A phenylalanine in a loop is the landmark of this site on the cupin domain-containing protein from Endozoicomonas. Around it lie arginines, a lysine and several glutamates, and beside these runs a strand surface of small hydrophobic and threonine side chains. The binder was a nanobody of 118 residues, and both chains are numbered sequentially from their first residue.

Target sequence: MSESTQSRVFSAGEAIAFWQPEPANGYVELRVSEHSAVASSRFETGIQVVAPGGFVREHQHNDQEELILVFEGEGVALLEGKEYPMCNGTTVYLVPHSRHKFTNTGEGPLKFFWVFMPKGLAEFFARIGRSKQPGDSAPDHFPRPASVKAVERETVFGD

Starting binder sequence: QVQLQESGGGLVQAGGSLRLSCAASAADFEIGLMGWYRQAPGKERAAAAAALRSTSFPAADSVKGRFTISRDNAKNTVYLQMNSLKPEDTAVYYCAADALGDDDELYWGQGTQVTVSS

Modelled complex:
Amino acid sequence: MSESTQSRVFSAGEAIAFWQPEPANGYVELRVSEHSAVASSRFETGIQVVAPGGFVREHQHNDQEELILVFEGEGVALLEGKEYPMCNGTTVYLVPHSRHKFTNTGEGPLKFFWVFMPKGLAEFFARIGRSKQPGDSAPDHFPRPASVKAVERETVFGD
Amino acid sequence: QVQLQESGGGLVQAGGSLRLSCAASAADFEIGLMGWYRQAPGKERAAAAAALRSTSFPAADSVKGRFTISRDNAKNTVYLQMNSLKPEDTAVYYCAADALGDDDELYWGQGTQVTVSS
Repeated sequence: MSESTQSRVFSAGEAIAFWQPEPANGYVELRVSEHSAVASSRFETGIQVVAPGGFVREHQHNDQEELILVFEGEGVALLEGKEYPMCNGTTVYLVPHSRHKFTNTGEGPLKFFWVFMPKGLAEFFARIGRSKQPGDSAPDHFPRPASVKAVERETVFGD
Repeated sequence: QVQLQESGGGLVQAGGSLRLSCAASAADFEIGLMGWYRQAPGKERAAAAAALRSTSFPAADSVKGRFTISRDNAKNTVYLQMNSLKPEDTAVYYCAADALGDDDELYWGQGTQVTVSS
């Protein structure tokens, strides 16, 4: 049952979460998503935690806008060939087809909230990641699955 | 393809200084982000300092005021001036560089050992 008409507050660690493979490592939490108790027909939200030394490889989305708010850590956004600092309060707005990459350049995790419109990103994270329960220790870093390019094509990633 | 050549590591007494240097060579790519990451025993590799072509980030809190990154864009070379070194700074220091237009990886040097004796 989808109950997307109910307001909800998400606390840190409360939501469905997935450890992420190399090269980002770290994890994501899904907030408003069909993979969680609260969904919207229009968008998804969550957080991503990029581990020290990690990065979200360069990619683009053919059909989606994305908003990102950095709330912890230091990084660099590569956006269509230009580099921008990421730090607390940095907001990134992405239109469809905008190529982007996020690199952690700090000692600690790089954390950002994301909004993805229309939805489909949560499925990708779930399919390439490993379920994370509250209190779990981080696993050793693990590779992206051999099927990752198929998963990308079946979800929200463009060339 | 990007090749990174690091130099300047070694053994130094606490309170001393070292200067690390890293030159990037790339036939087909402009180099964007360059940085110095370090990995102490039992810890994840994490950035100590990083620089874009036109600006530098604040150094990591653990080395703030002691480490200064500088960059020569014409030579694609980044330097890390390390002053007032402490035993806690002992680590393998890796140069990293981002090749603009290459979406596969952040490129890494082989690493240079820095050992700070007390």

The landmark is target F55. In the starting model, binder L106 in CDR3 packed against it. Nearby, binder D103 formed a salt bridge with target R99, and binder D98 formed one with target K101, although D98 also sat close to the like-charged E83. Binder L33 in CDR1 and L52 in CDR2 covered the greasier part of the site around target V76. The framework contributed as well: binder Y37 packed on target G53, A47 packed on T105 and G106, and S62 hydrogen-bonded to E107.

Structures and changes in binding alike are the output of computation; none of them was measured. Each step below was compared with the baseline, meaning the best design up to that point.

## Step 1: L100M

The mutation replaced a CDR3 leucine with methionine. Once the L100M variant was adopted, the binder was predicted to bind the target far more loosely, and the baseline was kept. L100 had packed on target L78 and E83. With M100 the model no longer placed this part of the binder confidently, so no replacement contacts can be read. Both side chains are hydrophobic, so the likelier problem is the shape of methionine's longer, unbranched chain.

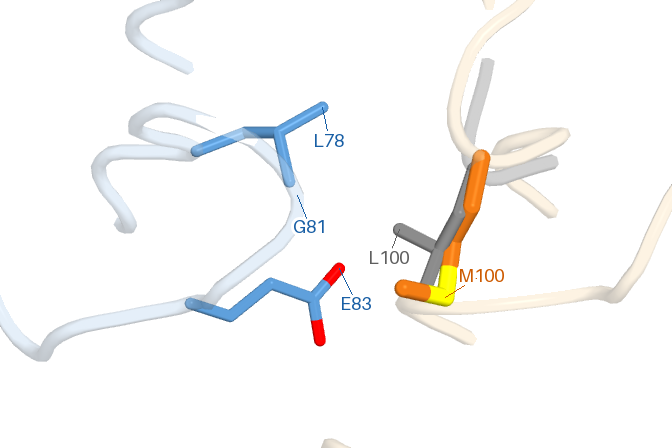
Close-up of L100M, with the old side chain in gray, the new one in orange and target residues L78, G81 and E83 in blue. Only one of the repeated predictions is pictured each time, with dashes for its possible hydrogen bonds; only those that persist from model to model count as bonds in the text.

## Step 2: D104K/L106Y

Two CDR3 mutations were made together, one reversing a charge and the other replacing leucine with tyrosine. The D104K/L106Y variant was predicted to bind the target much less tightly than the baseline, which stayed in place. D104 had made only slight contact with target F55, while L106 had packed on it. Neither new side chain was placed with confidence. Lysine may have been unwelcome in a region that already holds target R57, R99 and K101, but the two mutations cannot be separated here.

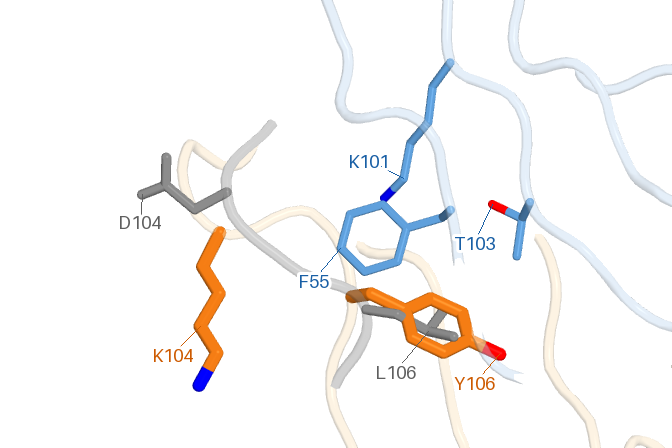
Close-up of D104K/L106Y, with the variant laid onto the earlier design's pose and target residues F55, K101 and T103 drawn.

## Step 3: L33V

This mutation shortened a CDR1 leucine to valine. For predicted binding to the target, L33V was strongly harmful, and the baseline did not change. L33 had packed on target V76, T103 and T105, and its backbone had hydrogen-bonded to E83. The model gave V33 no reliable position. Valine is just as nonpolar in character, so the loss probably reflects its different shape, with the branch next to the backbone.

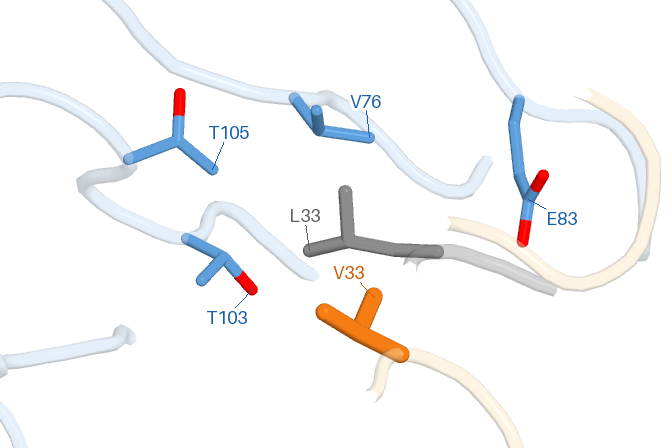
Close-up of L33V, with target residues V76, E83, T103 and T105 drawn.

## Step 4: L33I

The same CDR1 leucine was changed to isoleucine. Once the L33I variant was adopted, the binder was predicted to bind the target far more loosely, so L33 remained in the baseline. The contacts at stake were again those with target V76, T103 and T105 and the backbone hydrogen bond to E83, and again the new residue could not be placed confidently. Isoleucine has as many carbons as leucine, so size alone does not explain the result. Like valine, it branches next to the backbone, which may be what this spot tolerates poorly.

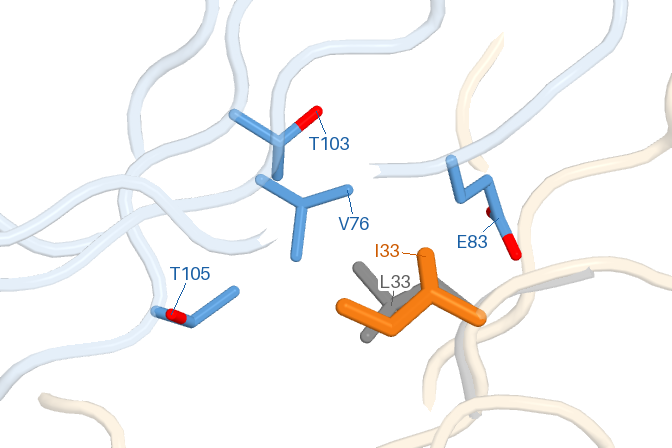
Close-up of L33I, with the variant laid onto the earlier design's pose and target residues V76, E83, T103 and T105 drawn.

## Step 5: E105R

In CDR3, a glutamate was replaced by arginine. The E105R variant was predicted to bind the target much less tightly than the baseline, and it was not carried forward. E105 had only grazed target F55 and K101, and R105 had no dependable position in the model. The mutation put a positive charge where a negative one had faced K101, and repulsion between like charges is a plausible reason for the loss.

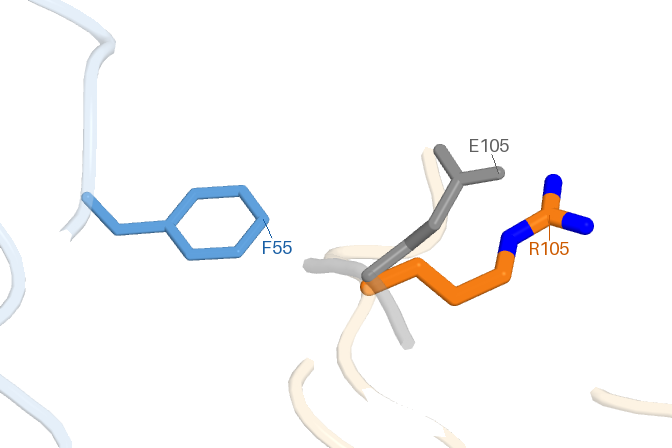
Close-up of E105R, with target residue F55 drawn.

## Step 6: P58N

The mutation exchanged a CDR2 proline for asparagine. For predicted binding to the target, P58N was beneficial, and it became part of the new baseline. P58 had made no steady contact with the target, whereas N58 came just within reach of target E74. Meanwhile the neighboring binder residue F57 lost its packing on target V76. A polar side chain suits the surroundings of a glutamate, but so faint a contact does not fully account for the gain.

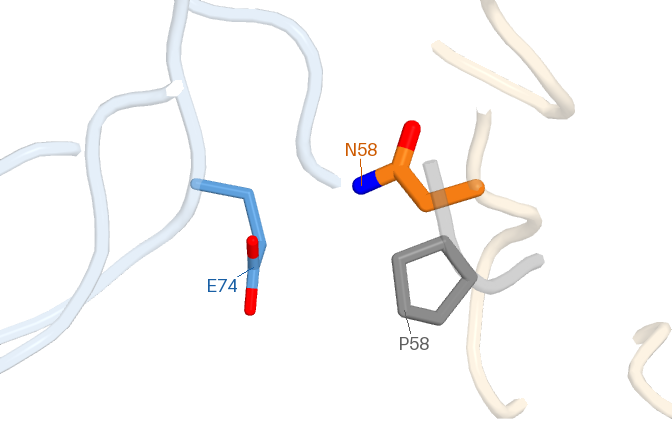
Close-up of P58N, with target residue E74 drawn.

## Step 7: L106I

The CDR3 leucine facing target F55 was changed to isoleucine. Once the L106I variant was adopted, the binder was predicted to bind the target far more loosely, and L106 was retained. I106 still packed on F55, so that contact cannot explain the drop. Elsewhere, binder R38 formed a salt bridge with target E107, but binder D61 came close to the like-charged E74, and binder D103 lost its salt bridge with R99. Losing that charge pairing may have contributed.

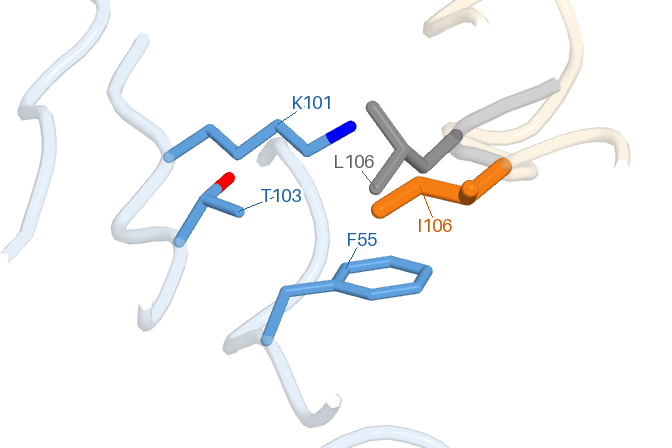
Close-up of L106I, with target residues F55, K101 and T103 drawn.

## Step 8: D103E/L106F

Two CDR3 mutations were combined: aspartate to the longer glutamate, and leucine to phenylalanine. The D103E/L106F variant was predicted to bind the target more tightly than the baseline, and it became the new one. D103 had paired with target R99 while lying near the like-charged E58. E103 paired with both R57 and R99, packed on E58 and formed a backbone-to-backbone hydrogen bond with it. F106 kept the packing on F55 and added T103. Binder R38 also formed a salt bridge with target E107. The longer acid and the aromatic ring both plausibly helped, but their shares are unknown.

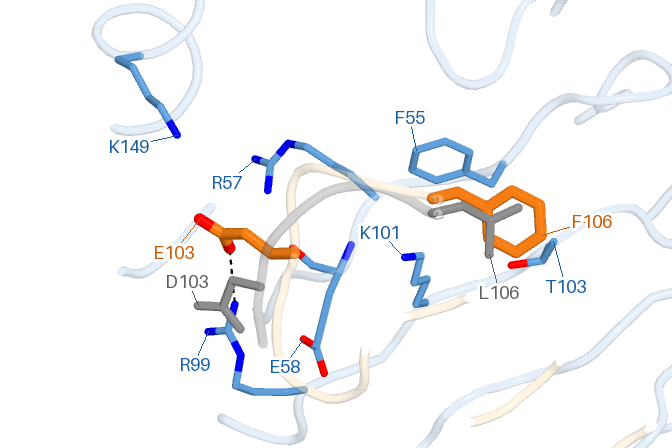
Close-up of D103E/L106F, with target residues F55, R57, E58, R99, K101, T103 and K149 drawn.

## Step 9: G32A

This mutation added a methyl group to a CDR1 glycine, next to L33. For predicted binding to the target, G32A was strongly harmful, and glycine stayed. G32 had lightly touched target E83, whereas A32 packed on K101. Binder S54 gained hydrogen bonds to E83, but binder L33 lost its own backbone hydrogen bond to E83 and its packing on T103 and T105. The added bulk probably disturbed the neighboring leucine, and the new contacts did not make up for it.

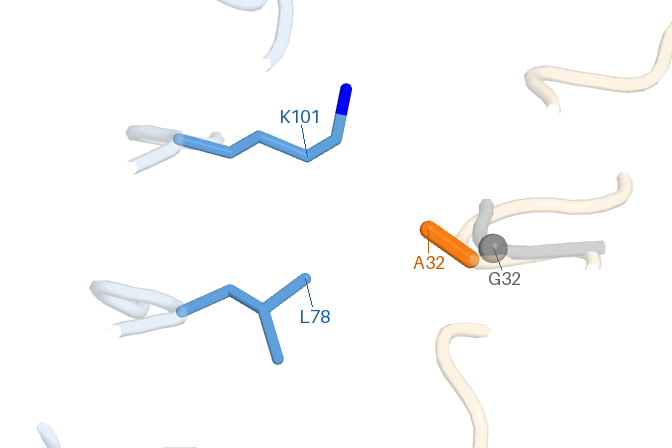
Close-up of G32A, with the old binder laid onto the new pose and target residues L78 and K101 drawn.

## Step 10: E105Y

The CDR3 glutamate at position 105 was replaced by tyrosine. Once the E105Y variant was adopted, the binder was predicted to bind the target far more loosely, so E105 was kept. The backbone hydrogen bond from this position to target K101 was present both before and after, so the listed contacts do not explain the result. What did change was the side chain's negative charge, whose loss near K101 may matter.

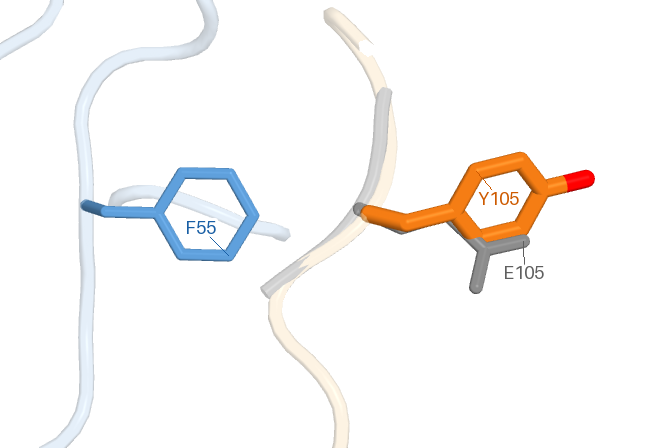
Close-up of E105Y, with target residue F55 drawn.

## Step 11: S56W

In CDR2, a small serine was changed to tryptophan. The S56W variant was predicted to bind the target more tightly than the baseline, and it was carried forward. S56 had made no steady contact, while W56 packed on target P85. The salt bridge between binder E103 and target R57 disappeared in the same model. A broad aromatic side chain against a proline is a favorable nonpolar pairing, and it probably outweighed that loss.

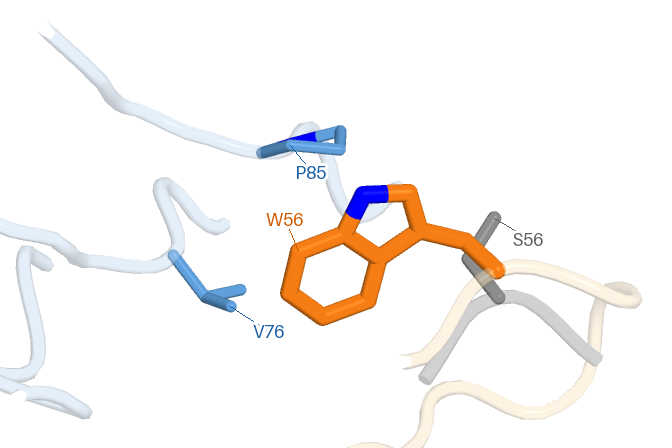
Close-up of S56W, with target residues V76 and P85 drawn.

## Step 12: E105W

Position 105 in CDR3 was tested again, this time with tryptophan. For predicted binding to the target, E105W was strongly harmful, and the baseline stood. The backbone of E105 had hydrogen-bonded to target K101, but W105 barely reached that lysine. As with arginine and tyrosine, the mutation removed the negative charge near K101, a loss common to all three variants.

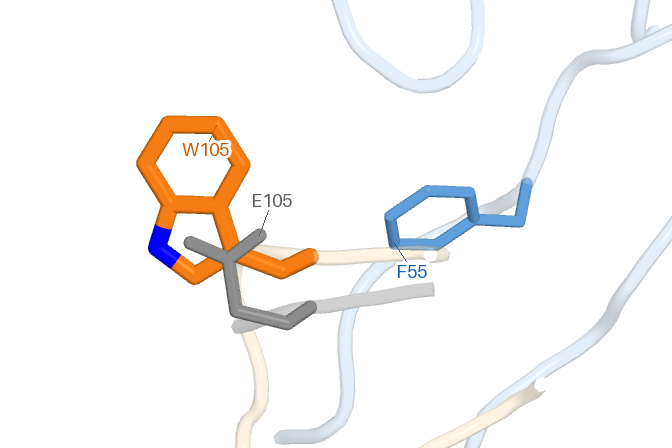
Close-up of E105W, with target residue F55 drawn.

## Step 13: F106Y

This mutation added a hydroxyl group to the CDR3 phenylalanine. Once the F106Y variant was adopted, the binder was predicted to bind the target more loosely, and F106 was kept. Both side chains packed on target F55 and T103, so the contacts show no difference. The hydroxyl may carry a cost in a spot that favors a purely nonpolar ring.

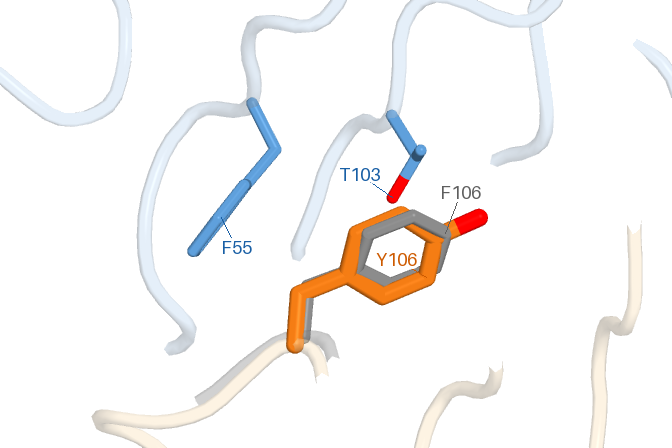
Close-up of F106Y, with target residues F55 and T103 drawn.

## Step 14: D98S/F106W

Two CDR3 positions changed together, aspartate to serine and phenylalanine to tryptophan. The D98S/F106W variant was predicted to bind the target much less tightly than the baseline, which was retained. D98 had held a salt bridge with target K101 despite lying near E83, and F106 had packed on F55 and T103. Neither replacement was positioned confidently. Serine cannot form the salt bridge, which may be part of the reason, but the effect of tryptophan was not isolated.

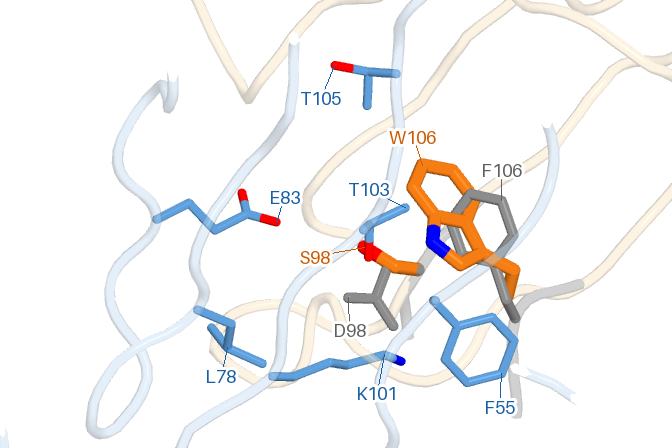
Close-up of D98S/F106W, with the variant laid onto the earlier design's pose and target residues F55, L78, E83, K101, T103 and T105 drawn.

## Step 15: L52E

The mutation put a charged glutamate in place of a CDR2 leucine. For predicted binding to the target, L52E was strongly harmful, and L52 remained. L52 had packed on target V76, E83 and P85. E52 instead formed a salt bridge with K101 and a hydrogen bond to T103, but it also sat near the like-charged E83. Binder L33 lost its packing on V76 and T105. The new polar contacts probably did not repay the lost hydrophobic cover and the added repulsion.

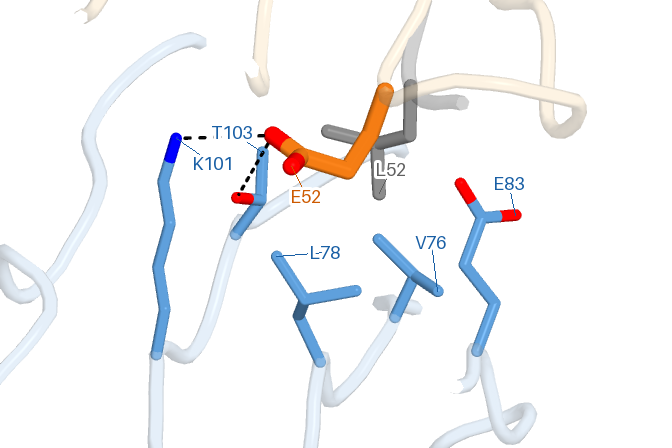
Close-up of L52E, with the old binder laid onto the new pose and target residues V76, L78, E83, K101 and T103 drawn.

## Step 16: D104G

The final mutation reduced a CDR3 aspartate to glycine. Once the D104G variant was adopted, the binder was predicted to bind the target more loosely, and the baseline was left unchanged. D104 had formed a salt bridge with target R57. G104 offered only a backbone hydrogen bond to K101, while E103 lost its packing on E58 and E105 its backbone hydrogen bond to K101. Glycine has no charge to offer R57, which probably accounts for part of the loss.

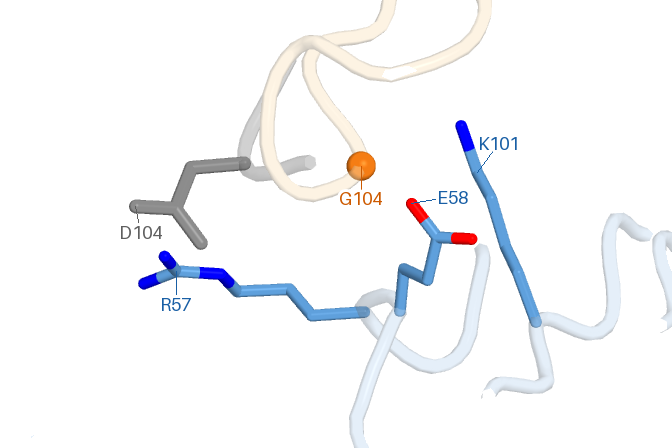
Close-up of D104G, with target residues R57, E58 and K101 drawn.

## The best design

The best design was the baseline reached with S56W. It carried P58N, D103E, L106F and S56W, and it was predicted to bind the target far more tightly than the starting binder, through a confidently modeled interface.

Final binder sequence: QVQLQESGGGLVQAGGSLRLSCAASAADFEIGLMGWYRQAPGKERAAAAAALRSTWFNAADSVKGRFTISRDNAKNTVYLQMNSLKPEDTAVYYCAADALGDEDEFYWGQGTQVTVSS

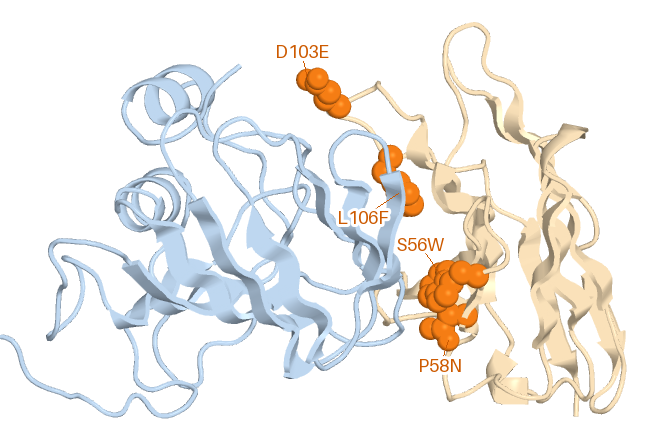
The whole final complex, with the target in pale blue, the binder in pale orange and the side chains that differ from the start as orange spheres.

## What this target wants from a binder

The predictions favored leucine at binder positions 33, 52 and 100, where it covered target V76, L78, P85 and the threonines. Valine and isoleucine at 33, methionine at 100 and glutamate at 52 were all predicted to be much worse. Glycine at 32 was best left alone, since even a methyl group there coincided with lost L33 contacts.

Facing target F55, the predictions favored phenylalanine at 106. Tyrosine was worse in a direct comparison, and isoleucine was much worse than the original leucine. The gain over leucine came together with D103E, and tryptophan was tried only alongside D98S, so those two comparisons remain open.

Acids suited the basic patch formed by target R57, R99 and K101. Glutamate at 103 reached R99, aspartate at 104 reached R57, and glutamate at 105 outperformed arginine, tyrosine and tryptophan. Aspartate at 98 paired with K101, though its replacement was never tested alone. Positive charge in this stretch is best avoided, as is the loss of the acids at 104 and 105.

At the CDR2 edge, the predictions favored tryptophan at 56, against target P85, and asparagine at 58, although the reason for the latter's benefit remains unclear.